# Fitting a minibinder to the helix and strands of an acylphosphatase

How does a small helical protein cover a hydrophobic patch when charges of both signs lie around it? This site on a Lachnospiraceae acylphosphatase poses that problem. A helix and neighbouring strands expose leucine, phenylalanine and methionine among acidic, basic and amide side chains, and any polar group that loses its water needs a new partner.

Target sequence: MNKKIRRRFCFKGHVQGVGFRYKTYYLAQKYNVTGWVQNEFDGSVTSEVQGDEVSVDLILQALFNDRYIRIDDMETKALPLEENERGFAMRN

Starting minibinder, 63 residues: DDEEREAAARLIRLLMTFVQRGGPRNIEQAIRLLRIIARRYGDVISPEELRRIGRMIERALRR

A model of the two together, with the target as the first chain:
């Protein structure tokens, strides 16, 4: 049984205006993870994702390897689980 | 710091996936990830590990 985790990511680069939030939402549905993704005013994209560790890793792989998204820098941090979180939201 | 080491390990795992897949595009992503890892997590990764990763990327470039 895979470990359930929650992580926050901050992505910088050519990450806004390239379908990043839509791709993350799509991947969240595909891999059954919960959380959210949001554009920031400084041009970065922030996301929190919660699900089994393999699914979170697969989402990262897909985002990093996307043809239109270019991630030049990122930070990540473990967070406590949100017990009753349902769905994945595209915020701002 | 255990959190920073966990983050670095995750990014290294992602990097290794790209090296294993191979090809110009995947190796470009591995190089980009190595830069991120060195910039953000260089203080929590041994110089030996960084050299080892660099050598693996270099070998993959020659395939």

All structures and binding effects here are computed, and none has been checked by experiment.

In the starting model, the binder's first helix runs from target Ala78 and Arg7 to the target helix bearing Asp57, Gln61 and Phe64. Its second helix reaches from Phe64 to the target strand around Asp73. Each candidate is compared with its parent, the best design so far.

## The charged edges

The first candidate changes binder arginine 40 to histidine and ranks about level with the parent. Arg40 forms salt bridges with target Asp73 and Glu75 but lies near the like charge of target Lys12. Histidine packs against both acids and hydrogen bonds to Asp73, so lost attraction and relieved repulsion may roughly cancel. The parent is kept.

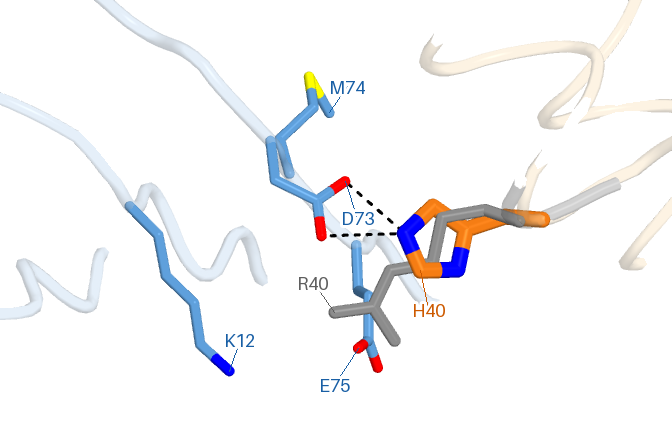
Arginine 40 to histidine, with the old side chain gray, the new one orange, and target Lys12, Asp73, Met74 and Glu75 blue. In every panel, a dashed line is a polar contact in that particular model; the description keeps to bonds found in a majority of the models.

Changing binder glutamate 3 to histidine together with arginine 32 to histidine lowers computed binding. His3 still touches target Ala78 but lacks glutamate's backbone hydrogen bond there and its salt bridge to target Arg7. His32 trades a salt bridge with target Asp72 for packing and a backbone hydrogen bond to Ile71. Either lost ion pair could matter, and neither mutation is retained.

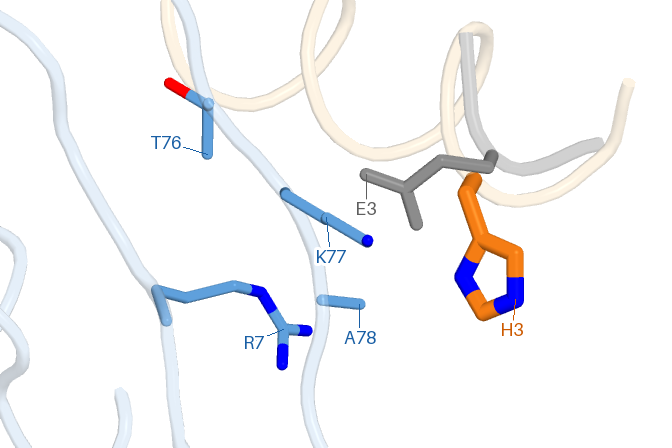
Glutamate 3 to histidine, beside target Arg7, Thr76, Lys77 and Ala78.

## The hydrophobic centre

With binder leucine 14 changed to isoleucine, the candidate is predicted to bind better. Leucine touches target Leu60, Gln61 and Phe64. Isoleucine gives up Phe64, while binder Phe18 gains contact with target Gln61. Branching nearer the backbone may let these neighbours fit more comfortably. Ile14 joins the parent.

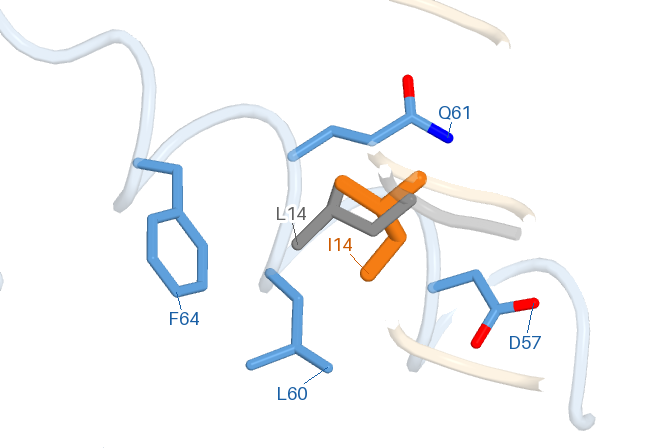
Leucine 14 to isoleucine, with target Asp57, Leu60, Gln61 and Phe64.

Mutating binder phenylalanine 18 to leucine has a strongly negative predicted effect. Leucine still meets target Phe64 and Asn65 but no longer reaches Gln61. The broad aromatic ring probably covers this surface in a way that a smaller hydrophobic group cannot, and Phe18 stays.

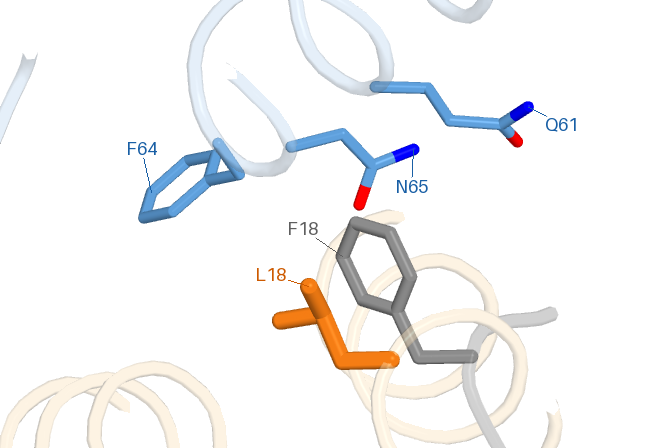
Phenylalanine 18 to leucine, with target Gln61, Phe64 and Asn65.

## The polar rim

Computed binding goes up when binder alanine 7 becomes glutamate. Alanine only grazes target Arg7 and Thr76, whereas glutamate rests against both and forms a salt bridge with Arg7. Binder Glu3 loses its own bridge to that arginine, so position 7 may simply be the better place for the acid. Glu7 is carried forward.

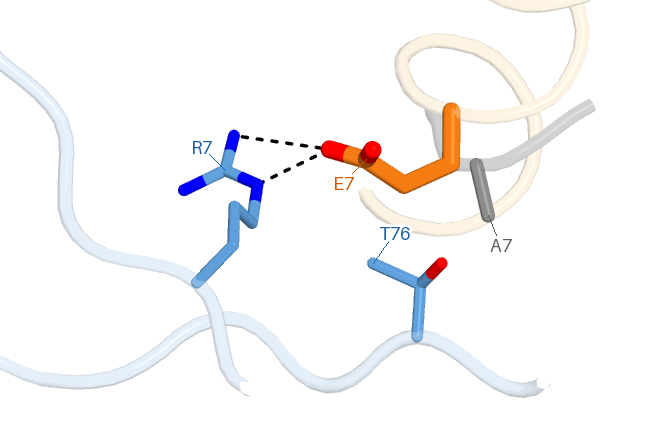
Alanine 7 to glutamate, beside target Arg7 and Thr76.

The candidate changing binder arginine 40 to methionine ranks far lower. Methionine keeps contact with target Glu75 but cannot form arginine's salt bridges, and binder Arg39 also loses contacts with target Asp72 and Asp73. Since histidine is tolerated, the likely need is for a polar partner to these acids, not necessarily a full charge. Arg40 remains.

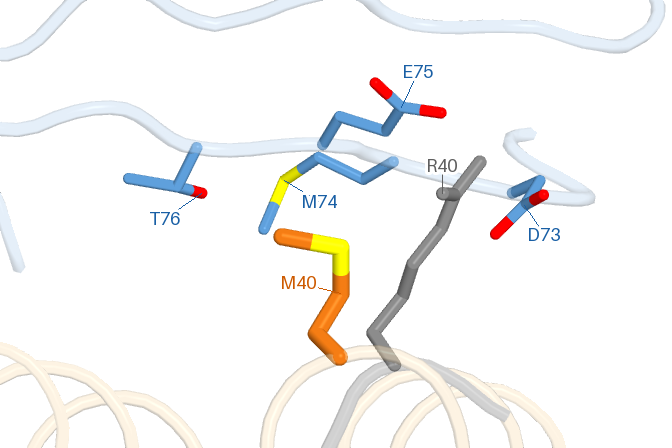
Arginine 40 to methionine, with target Asp73, Met74, Glu75 and Thr76.

Shortening binder glutamine 29 to asparagine has a positive predicted effect. Glutamine lies only loosely against target Phe64, while asparagine hydrogen bonds to target Asn65. The same amide on a shorter, less flexible arm appears better placed, and Asn29 enters the parent.

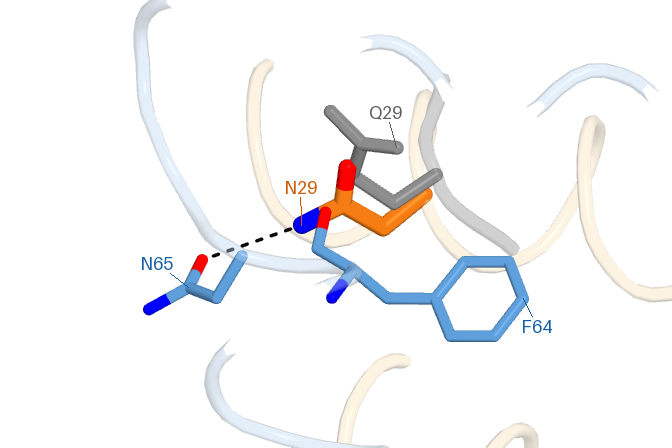
Glutamine 29 to asparagine, near target Phe64 and Asn65.

Changing binder arginine 10 to glutamine leaves computed binding essentially unchanged. Arginine pairs with target Glu53 and Asp57 but sits close to the positive target Arg7. Glutamine hydrogen bonds to Arg7 and Asp57 and touches target Leu60. An amide can both donate and accept hydrogen bonds, which may offset the lost salt bridges. The parent stands.

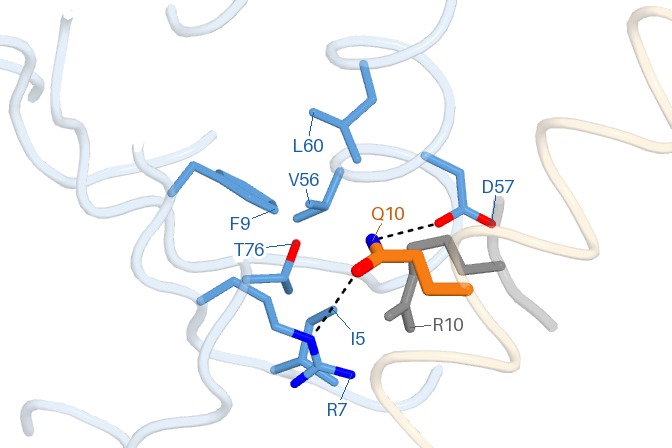
Arginine 10 to glutamine, among target residues including Arg7, Asp57 and Leu60.

A much weaker binder is expected from mutating binder arginine 32 to tyrosine. In this parent, arginine touches target Ile71 and lies near target Arg70, whereas tyrosine lies against Arg70. Removing a like charge might seem helpful, and the contacts do not explain so large a loss. Arg32 is kept.

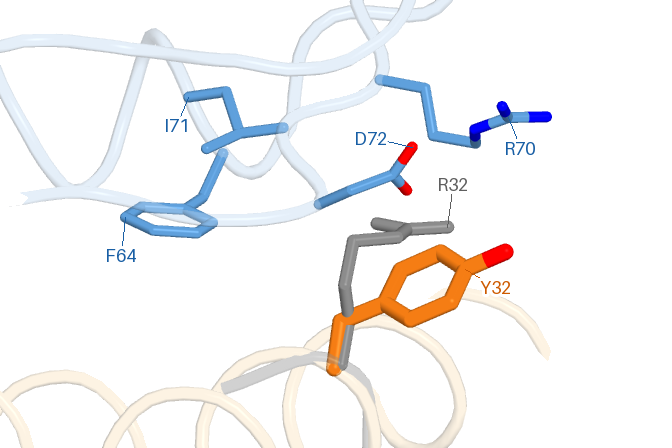
Arginine 32 to tyrosine, with target Phe64, Arg70, Ile71 and Asp72.

## The tip of the first helix

The predicted effect of changing binder glutamate 3 to glycine is neutral. Glutamate packs against target Ala78 and hydrogen bonds to its backbone, while glycine makes no lasting contact. These peripheral interactions seem to add little in this parent, which remains unchanged.

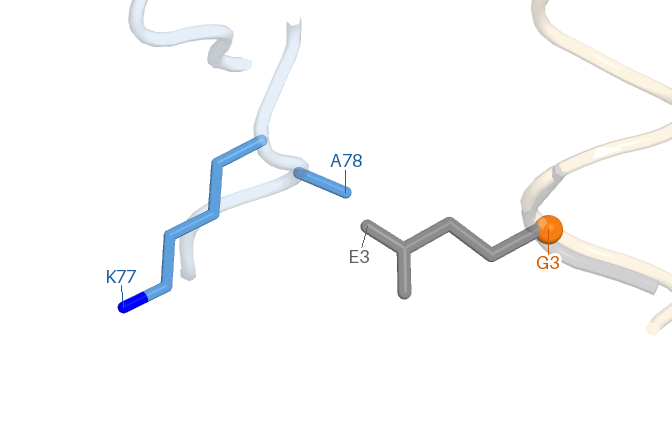
Glutamate 3 to glycine, beside target Lys77 and Ala78.

With binder glutamate 6 changed to methionine, the candidate ranks about the same. Salt bridges to target Lys3 and Arg7 disappear, as does the proximity to negative target Glu53, and methionine scarcely reaches Arg7. Ion pairs at an edge compete with water and may yield little net benefit. Glu6 stays.

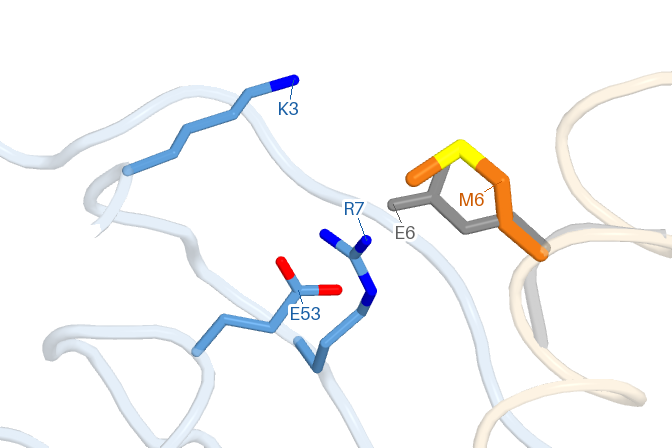
Glutamate 6 to methionine, with target Lys3, Arg7 and Glu53.

## The acidic patches and the surface between them

Binder arginine 40 to methionine, now in the parent carrying Asn29, is predicted to bind far worse. The salt bridges to target Asp73 and Glu75 again give way to packing on Glu75 alone. New contacts between binder Asn29 and target Phe64 apparently cannot compensate, and the mutation is dropped.

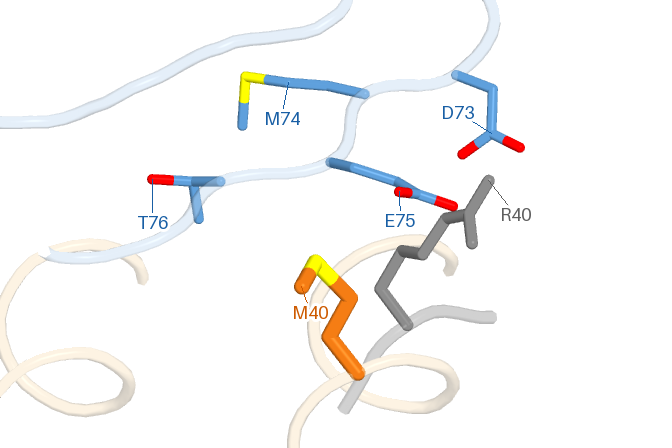
Arginine 40 to methionine, alongside target Asp73, Met74, Glu75 and Thr76.

Changing binder isoleucine 14 to leucine and arginine 39 to lysine sends computed binding sharply down. Leu14 touches target Phe64 in place of Leu60. Lys39 keeps the salt bridge to target Asp73 but loses a hydrogen bond to the backbone of target Asp72. The result agrees with the earlier preference for isoleucine, although this pair cannot apportion the loss. Neither mutation is kept.

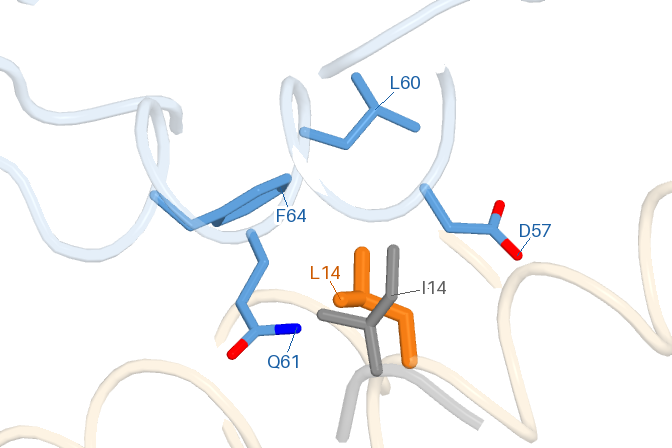
Isoleucine 14 to leucine, with target Asp57, Leu60, Gln61 and Phe64.

The mutation of binder arginine 13 to glutamate ranks far lower. Arginine bridges to target Glu53 and Asp57, while glutamate puts a negative charge beside Asp57. Turning attraction into repulsion is the likely cause, and binder Glu6 loses its salt bridges as well. Arg13 remains.

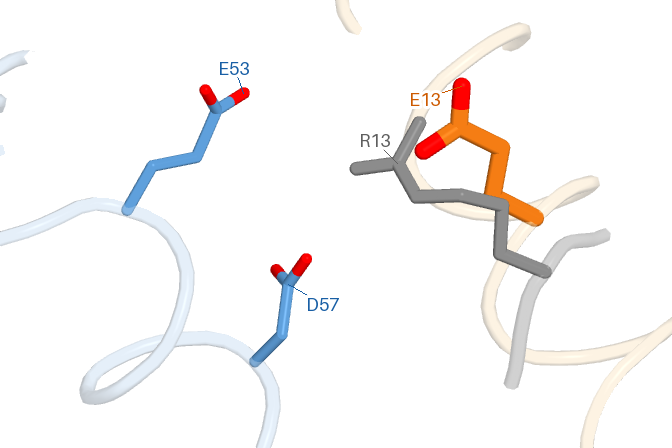
Arginine 13 to glutamate, facing target Glu53 and Asp57.

Combining binder arginine 10 to glutamine with arginine 40 to histidine gives a candidate expected to be a stronger binder. Gln10 replaces its salt bridges with hydrogen bonds to target Arg7 and Asp57. His40 does likewise with target Asp73 and the backbone of Met74, and binder Glu7 shifts toward target Lys77 and Ala78. Each mutation alone is neutral, though histidine was assessed in an earlier parent. Together they may relieve repulsion from target Arg7 and Lys12 while keeping polar groups paired. Both are carried forward.

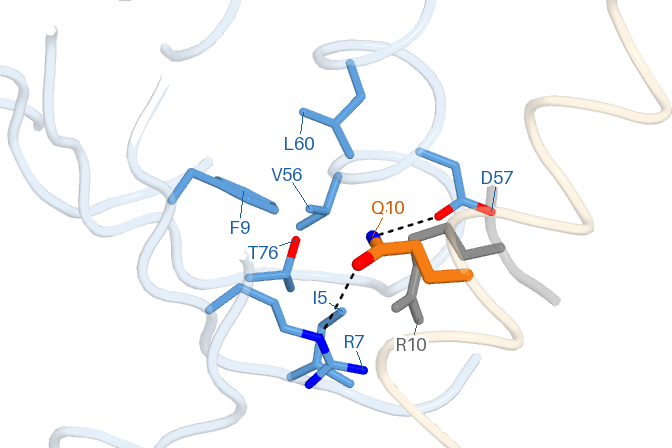
Arginine 10 to glutamine, with target residues including Arg7, Phe9, Asp57 and Leu60.

Changing binder arginine 39 to lysine and glutamate 49 to threonine makes no clear difference to computed binding. Lysine preserves the packing and salt bridge at target Asp73, and in this parent Arg39 has no backbone hydrogen bond to lose. Position 49, on the binder's third helix, has no persistent target contact in either form. The parent is retained.

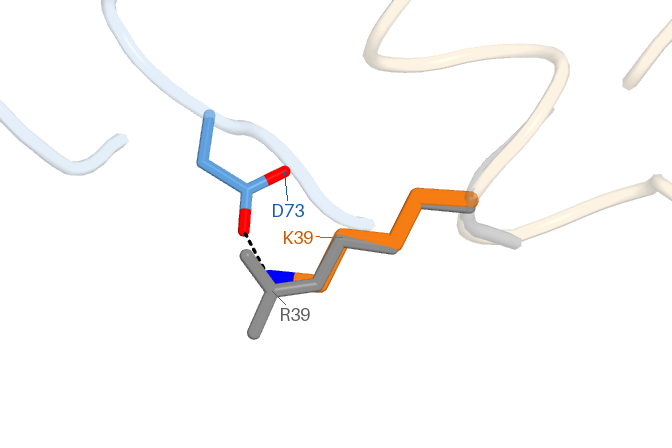
Arginine 39 to lysine, beside target Asp73.

## The whole interface

The best design overall carries the new residues Glu7, Gln10, Ile14, Asn29 and His40. It is predicted to bind far better than the start, and its interface is modelled with confidence.

Final sequence: DDEEREEAAQLIRILMTFVQRGGPRNIENAIRLLRIIARHYGDVISPEELRRIGRMIERALRR

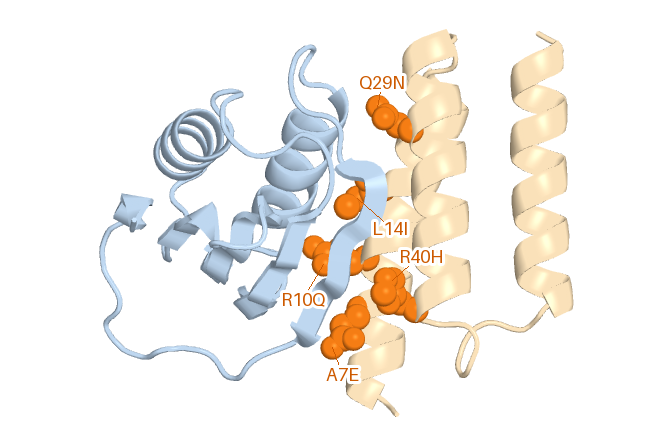
The final complex, with the target pale blue, the binder pale orange and side chains that differ from the start as orange spheres.

The predictions favor a centre with branched Ile14 and aromatic Phe18 of the binder covering target Leu60, Gln61 and Phe64. Binder Leu11, Leu33 and Ile36 extend the packing over target Phe64 and Met74, although no candidate tests them.

Around that centre, they favor binder Arg13 against target Glu53 and Asp57, a short amide at binder position 29 beside target Asn65, and glutamate at position 7 along target Thr76 to Ala78. Where target charges are mixed, the hydrogen bonding pair of binder Gln10 and His40 is preferred to two arginines. Arginine is the safest choice at binder position 32, and position 39 pairs a positive side chain with target Asp73. Binder positions 3 and 6 appear more forgiving.

The changes to the binder that the predictions argue against are an acid at position 13, leucine in place of the ring at 18, tyrosine at 32, and a nonpolar side chain such as methionine at 40.